The starting design was a 68-residue helical minibinder, and it found no convincing way to sit on its target, an ADP-ribose pyrophosphatase from Bacillus. All structures and effects described here were computed, and none was measured.

Target sequence: MVINHEKKILLVEGNLRGWEFPGGYVQRGESIQAAAIREVKEESGIDIHITKFLGVEQNIEKSTVVIILKGKLVGGKLTISDENQDVGFFSFDHALNKINRKNFKARLLRCVDKKVIPFFIES

Starting binder: GVSKETIKKLEELAEKSKSGVAQALLAYPLNPELAKQIKKVGKERPDTKALTAFLKAFVEAMREINAQ

Modelled complex:
């Protein structure tokens, strides 16, 4: 979850999944921090530093683990990539309304809830 | 922050899991340079029970760090 100085949340719009947090796979020889920074830059043009570990989601059936980190905007310019339809910073209420997938809505709700972070979710 | 006992438990669970994700997470709170030494999991099947146990313990350890 990436936030700017106004506490607005960065979302990217994909063709298949709709609006979600920016992210992607960790590459060979890349730390989880470096992968998050790279993916945010590639997908949105935004430079960040990682401030917090937010949680982990495990999908046993797909054999996937999703690591969720908090990042703070430190530079760059918001840019639409070739791989997404749109990007933007949204207030919490607007971000929640933009997200269509229930699991992505639930992820956002957990990420802003200080009582539940850091979280472990089996999905 | 994290006790030496908790770190030892996390290291044991990470090794038991046979998962590169567990090793990458273990390196995150201690030393980001360790991530360069972590081998990708591709030759062995991960132990899902051990990985789940690691993930739960790791989140609890990170909760202790956040409380400080």
């Amino acid at each position: 979850m990436v936030i700017n100085h106004e506490k607005k949340i960065l979302l990217v719009e994909g063709n298949l999944r709709g609006w979600e947090f920016p992210g992607g796979y960790v590459q060979r020889g890349e730390s989880i921090q470096a992968a998050a920074i790279r993916e945010v830059k590639e997908e949105s043009g935004i430079d960040i530093h990682i401030t917090k570990f937010l949680g982990v989601e495990q999908n046993i059936e797909k054999s996937t683990v999703v690591i969720i980190l908090k990042g703070k905007l430190v530079g760059g310019k918001l840019t639409i990539s070739d791989e997404n339809q749109d990007v933007g910073f949204f207030s919490f209420d607007h971000a929640l309304n933009k997200i269509n997938r229930k699991n992505f809505k639930a992820r956002l709700l957990r990420c802003v809830d200080k009582k539940v972070i850091p979280f472990f979710i089996e999905s | 922050g994290v006790s030496k006992e908790t770190i030892k438990k996390l290291e044991e669970l990470a090794e038991k899991s046979k998962s590169g994700v567990a090793q990458a997470l273990l390196a995150y709170p201690l030393n980001p340079e360790l991530a360069k030494q972590i081998k990708k999991v591709g030759k062995e099947r991960p132990d899902t029970k051990a990985l789940t146990a690691f993930l739960k313990a790791f989140v609890e350890a990170m909760r202790e760090i956040n409380a400080q």

Each step added mutations to the best binder so far, the incumbent, and was compared with it.

In step 1, Leu25Phe with Leu51Trp was predicted to weaken binding. These enlarged hydrophobic side chains in the binder's second and third helices. Neither version docked convincingly, so no contacts explained the drop, and both mutations were discarded.

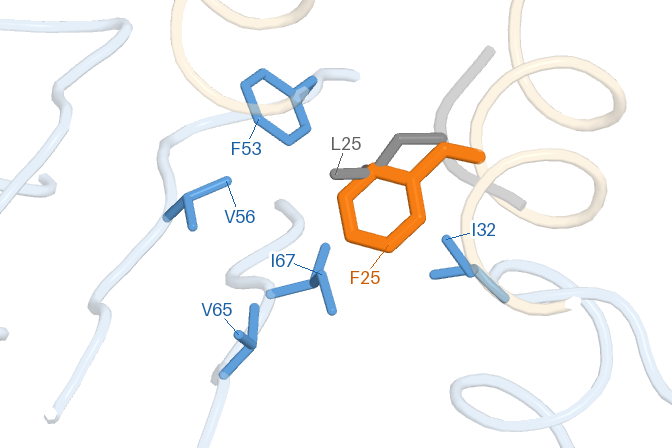
Leu25Phe near target Ile32, Phe53 and Ile67, with the old side chain gray, the new one orange and target residues blue. Dashes in these pictures mark polar contacts in a single prediction; the discussion ignores those that don't recur across predictions.

Step 2 combined Leu25Phe, Tyr28Trp, Lys40Arg and Met62Phe, and the modelled variant was seemingly a weaker binder. Adding aromatic bulk to the same two helices, along with an arginine in the loop, still left the pose uncertain. The starting design stayed.

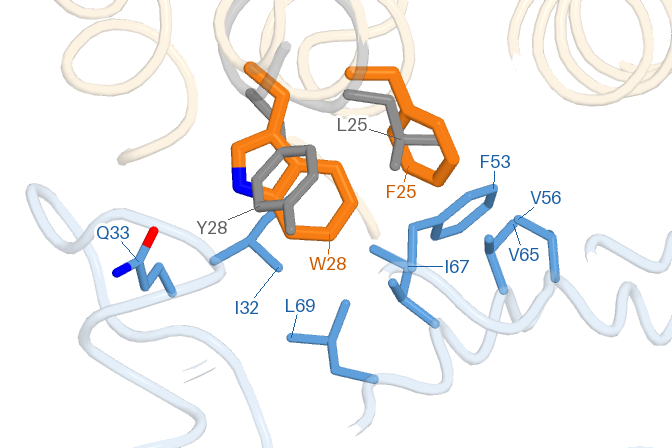
Tyr28Trp and Leu25Phe near target Ile32, Gln33, Phe53 and Ile67.

The step 3 variant, Leu34Ala with Asn66Gln, was expected to bind more avidly and became the incumbent. A defined pose appeared. Gln66, late in the third helix, packed against target Lys52 and Phe53 and hydrogen-bonded to the Phe53 backbone, while Ala34 in the loop made no lasting contact. Glutamine's extra methylene may have brought the amide within reach of the target strand, though neither mutation was tested alone.

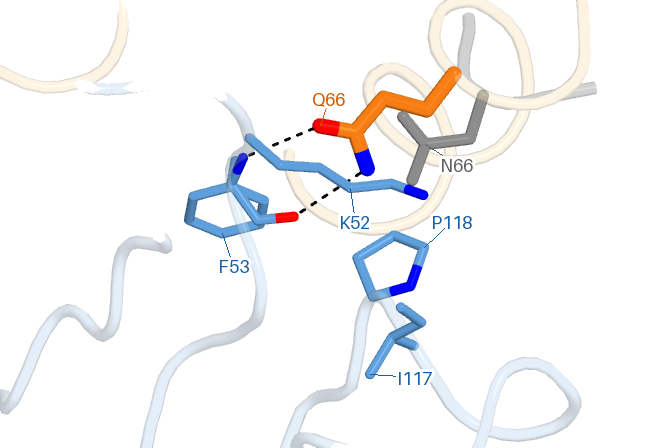
Asn66Gln beside target Lys52 and Phe53.

Step 4 introduced Gln37Asn and Ile65Leu, which were predicted to strengthen binding and were kept. Neither position, in the loop and third helix respectively, held a contact before or after, and binder Tyr28 lost its packing on target Phe53 and Leu69. The contacts did not account for the gain.

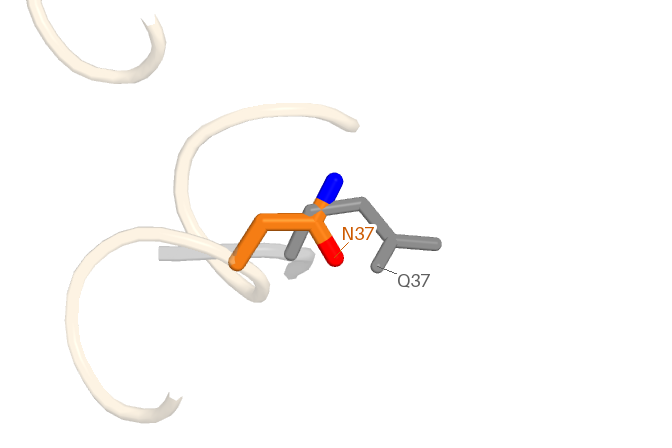
Gln37Asn, with no target residue close enough to draw.

Val41Phe with Lys56Arg, in step 5, seemed no different as a binder in the model. In the third helix, Arg56 retained the lysine's packing on target Phe120 and added a salt bridge to target Glu122, and binder Thr52 also came against Phe120. Loop position 41 stayed clear of the target. The extra contacts brought no evident benefit, and the incumbent stood.

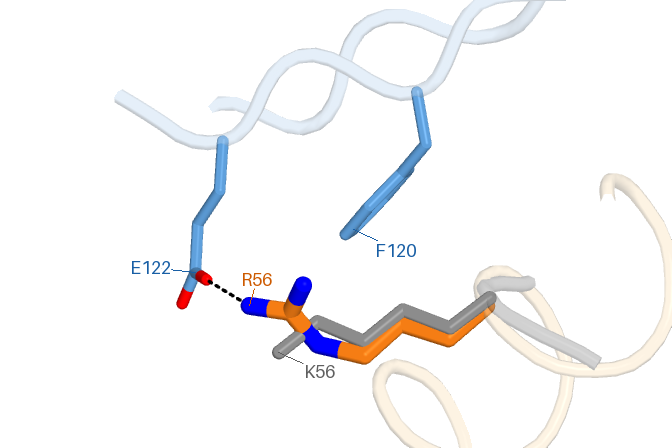
Lys56Arg with target Phe120 and Glu122.

The step 6 variant, Thr52Gln with Lys56Met, was expected to bind about as well as the incumbent and was not adopted. Thr52 had hydrogen-bonded to target Gln58. The longer glutamine kept that bond, added one to target Glu122, and packed on Gln58 and Phe120. Met56 lay against Phe120 as lysine had, suggesting that this contact needed a long aliphatic chain more than a charge.

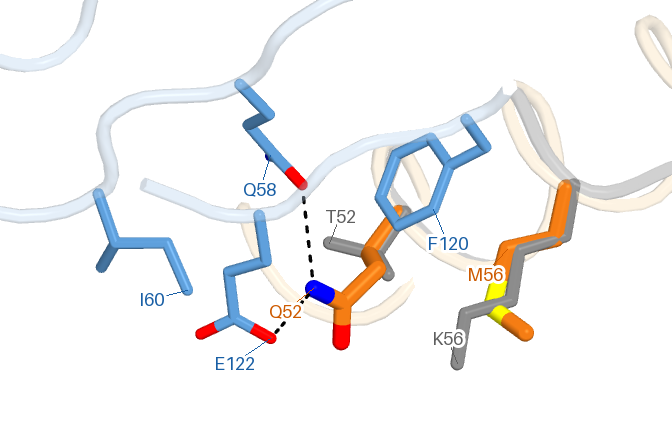
Thr52Gln and Lys56Met near target Gln58, Phe120 and Glu122.

In step 7, Leu55Trp with Val59Phe was predicted to weaken binding greatly and was rejected. Both sat centrally on the third helix's binding face: Leu55 had packed on target Val56, Gln58, Val65 and Phe120, and Val59 on target Phe53, Pro118, Phe119 and Phe120. The defined pose vanished, perhaps because such enclosed sites had no room for large rings.

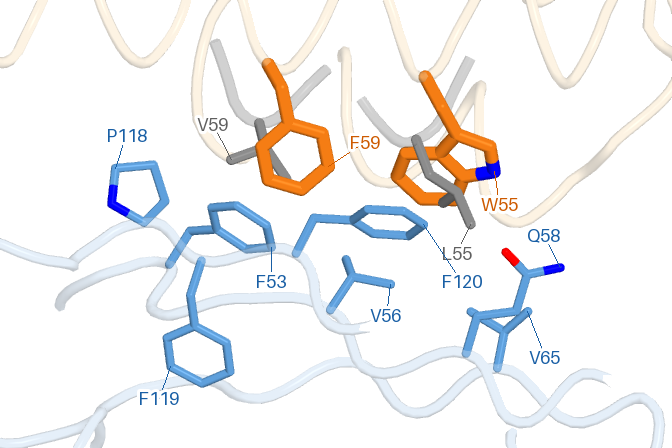
Leu55Trp and Val59Phe among target Phe53, Val56, Val65 and Phe120.

Step 8 paired Leu55Ile with Gln66Val, and the modelled variant was seemingly a far weaker binder, with no reliable pose. Isoleucine matches leucine in size but branches nearer the backbone, which may have spoiled the fit. Valine could not supply Gln66's side-chain hydrogen bond to the target backbone. Neither was kept.

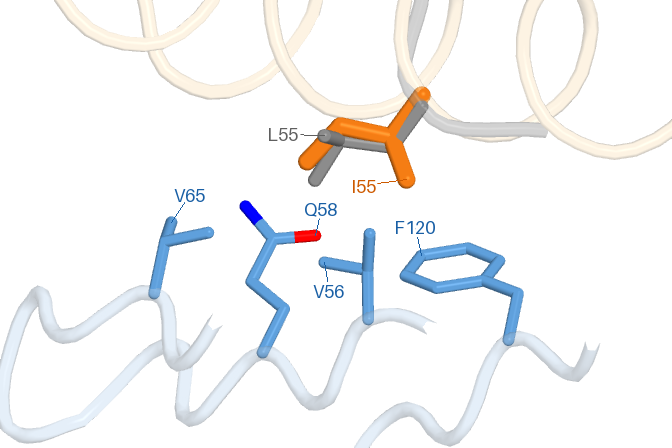
Leu55Ile facing target Val56, Gln58, Val65 and Phe120.

Leu25Val with Gln66Trp, in step 9, was expected to bind far less avidly and was dropped. Binder Leu25 had rested on target Ile67, which a shorter valine might not reach, and tryptophan put a bulky ring where the slender amide had met target Lys52 and Phe53. Docking became uncertain, and either change could have been responsible.

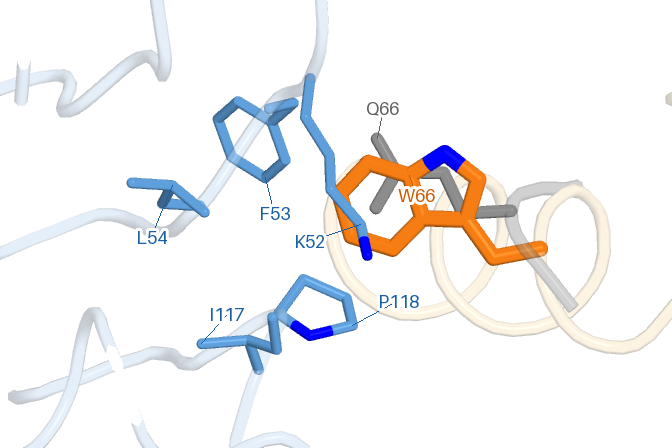
Gln66Trp near target Lys52, Phe53 and Pro118.

In step 10, Leu25Phe with Leu55Ala was predicted to weaken binding sharply and was discarded. The variant had no settled pose. Alanine probably left a gap against target Val56 and Phe120, while phenylalanine may have crowded the contact with target Ile67.

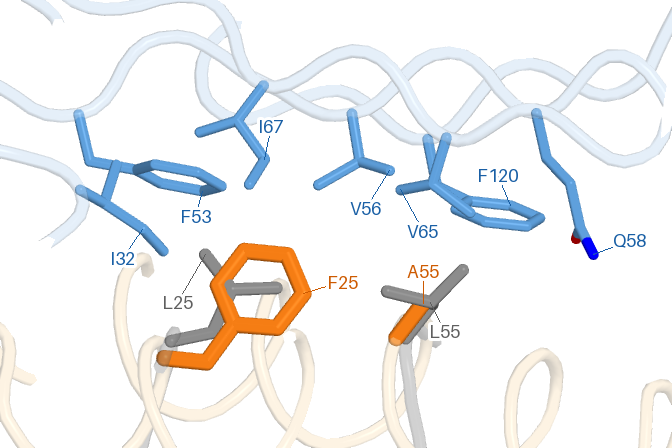
Leu25Phe and Leu55Ala near target Val56, Val65, Ile67 and Phe120.

The step 11 variant, Tyr28Leu with Leu51Arg, appeared a weaker binder in the model and was not kept. Tyr28 had lain against target Ile32, Gln33 and Ile50, whereas Leu51 only grazed target Gln58 and Val65. Losing the broad ring, or placing a charge near that valine, might explain why the pose became unreliable.

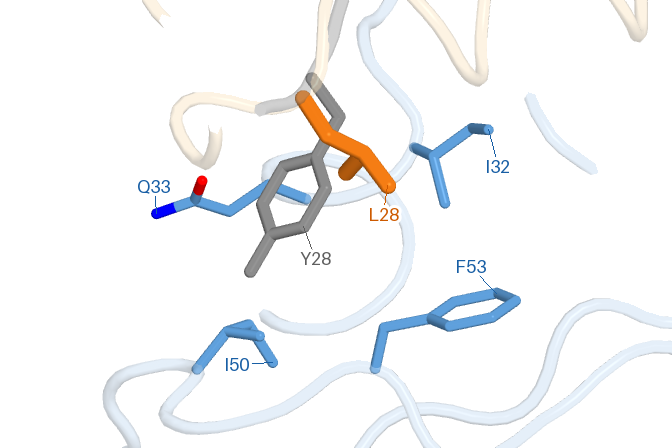
Tyr28Leu near target Ile32, Gln33, Ile50 and Phe53.

Step 12 tried Leu55Val with Gln66Met, which was expected to bind much less avidly, so the incumbent remained. Again no clear pose formed. Valine shortened the side chain facing target Val56 and Phe120, and methionine offered roughly glutamine's length without its amide, so both packing and the backbone hydrogen bond may have suffered.

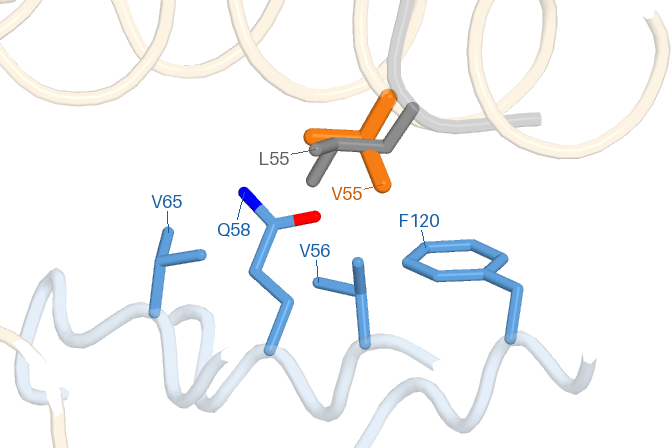
Leu55Val facing target Val56, Gln58, Val65 and Phe120.

In step 13, Val41Phe, Gly42Lys, Arg45Lys and Lys56Arg together were predicted to strengthen binding, and all were carried forward. Arg56 again bridged to target Glu122, and binder Thr52 again gained target Phe120. Since Val41Phe and Lys56Arg had been neutral as a pair, the gain apparently required one or both of the added loop mutations. The contacts did not show why: Lys45 made none that lasted, and Lys42 sat near the like-charged target Arg28.

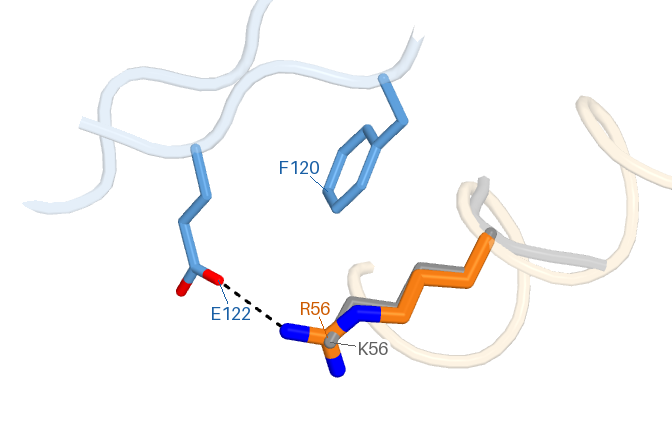
Lys56Arg alongside target Phe120 and Glu122.

Leu51Val with Arg63Leu, in step 14, gave a seemingly weaker binder in the model and was rejected. Position 51 brushed target Gln58 and Val65 with either side chain. In the third helix, Leu63 still packed on target Pro118 but lacked the arginine's hydrogen bond to that residue's backbone, the likeliest source of the decline.

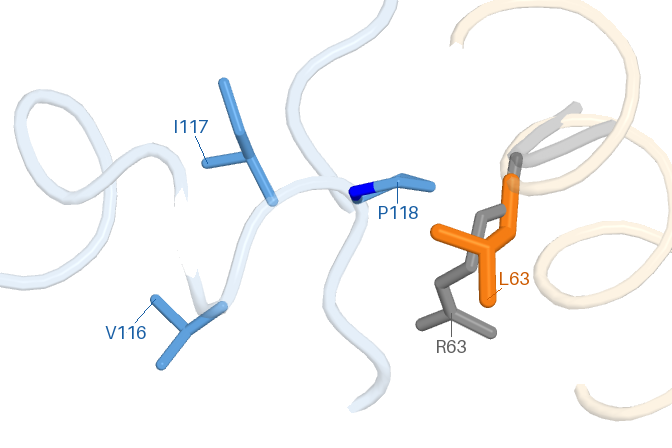
Arg63Leu beside target Val116, Ile117 and Pro118.

The step 15 variant, Ala24Arg with Pro29Leu in the second helix, was expected to bind more avidly and became the incumbent. Ala24 had touched only target Ile32. Arginine kept that contact, packed on target Val26, and hydrogen-bonded to the backbone of target Gln27 and Glu30, a natural role for a long donor beside a loop. Binder Tyr28 traded target Gln33 for Phe53. Leu29 made no steady contact, although removing a proline may have helped the helix.

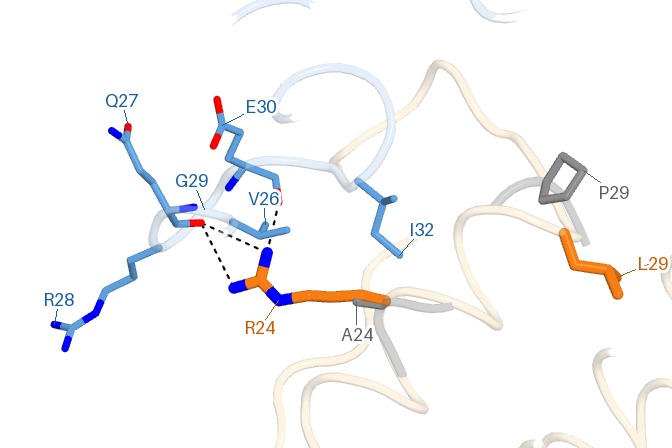
Ala24Arg against target Val26, Gln27, Glu30 and Ile32.

In step 16, Leu55Asn with Phe58Trp was predicted to weaken binding greatly and was discarded, although a pose survived. Asn55 still touched target Val56 and Phe120 and hydrogen-bonded to target Gln58, but lost target Val65. Trp58 kept target Phe53 and reached Val56, as did binder Val59, while binder Tyr28 left Phe53. Burying a polar amide in a hydrophobic site plausibly cost more than the new contacts repaid.

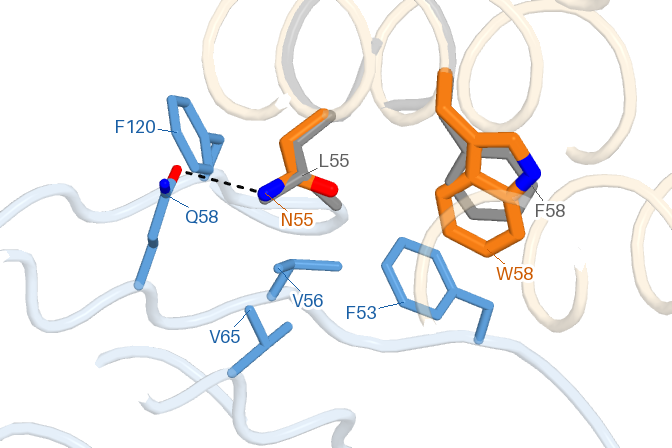
Leu55Asn and Phe58Trp among target Phe53, Val56, Gln58 and Phe120.

Step 17 combined Tyr28Phe and Phe58Val, and the modelled variant, seemingly a weaker binder, was dropped. Tyr28 had packed on target Phe53 and Leu69, whereas Phe28 met Gln33 and Leu69. Binder positions 58 and 66 also lost their packing on Phe53. Binder Leu29 gained that ring and Val59 gained target Val56, but this apparently did not make up for the losses around Phe53.

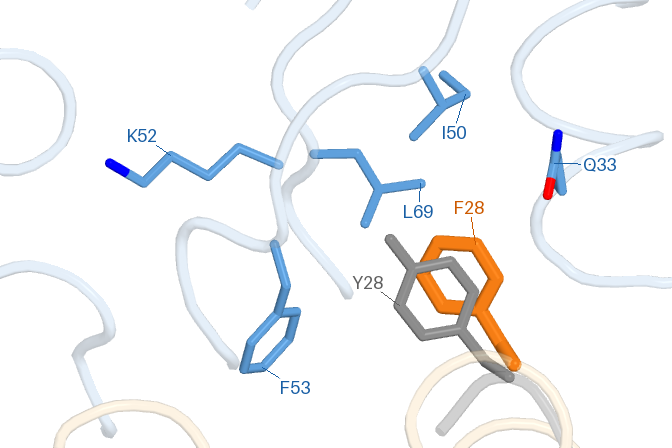
Tyr28Phe near target Gln33, Phe53 and Leu69.

Lys40Asp with Thr48Pro, in step 18, was expected to bind more avidly than the incumbent and was kept. Loop position 40 stayed out of contact. Thr48 had packed on target Ile60, whereas proline only skimmed Gln58 and Ile60. Binder Tyr28 moved from target Phe53 and Leu69 to Ile32, which binder Leu25 no longer touched. These shifts did not explain the gain, though proline often suits the start of a helix, where this one sat.

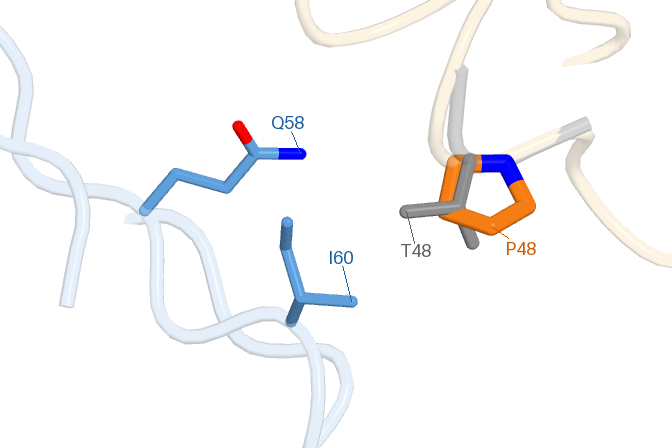
Thr48Pro near target Gln58 and Ile60.

That variant was the best overall, with a confidently modelled interface and far better predicted binding than the start. It carried Ala24Arg, Pro29Leu, Leu34Ala, Gln37Asn, Lys40Asp, Val41Phe, Gly42Lys, Arg45Lys, Thr48Pro, Lys56Arg, Ile65Leu and Asn66Gln.

Final binder: GVSKETIKKLEELAEKSKSGVAQRLLAYLLNPEAAKNIKDFKKEKPDPKALTAFLRAFVEAMRELQAQ

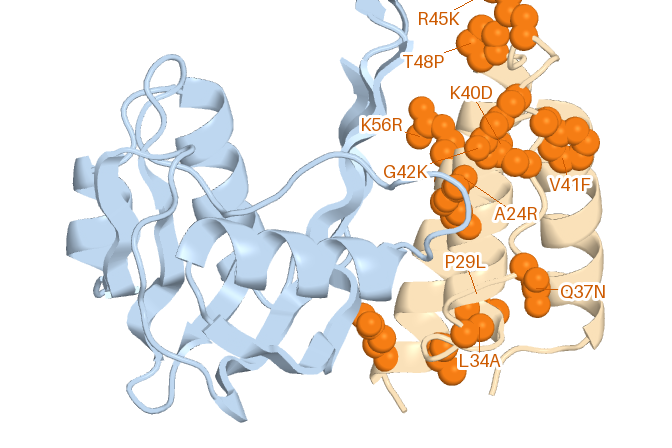
The final complex, with the target pale blue, the binder pale orange and side chains that differ from the start as orange spheres.

The predictions favored a hydrophobic face on the binder's third helix, laid across the target's strands. Leu55 and Val59 provided medium-sized aliphatic side chains between target Phe53, Val56 and Phe120, while Phe58 and Met62 covered Phe53. From the second helix, Val21, Leu25 and Tyr28 met target Val65, Ile67 and Ile32, respectively.

Around this core, the models favored long polar side chains that reached the target's backbone: Arg24 to Gln27 and Glu30, Arg63 to Pro118, and Gln66 to Phe53. Binder Glu33 and Thr52 hydrogen-bonded to target Gln33 and Gln58. Positions 52 and 56 looked tolerant, and the salt bridge from 56 showed no clear benefit of its own.

The predictions argued most strongly against replacing binder Leu55, whether with a larger, smaller, beta-branched or polar residue, or exchanging Gln66 for a hydrophobic one. Variants that altered Leu25 or Tyr28, enlarged Val59, changed Phe58 or removed Arg63 also fared worse. Every such mutation came with at least one other, so these cautions remain inferences from combined changes.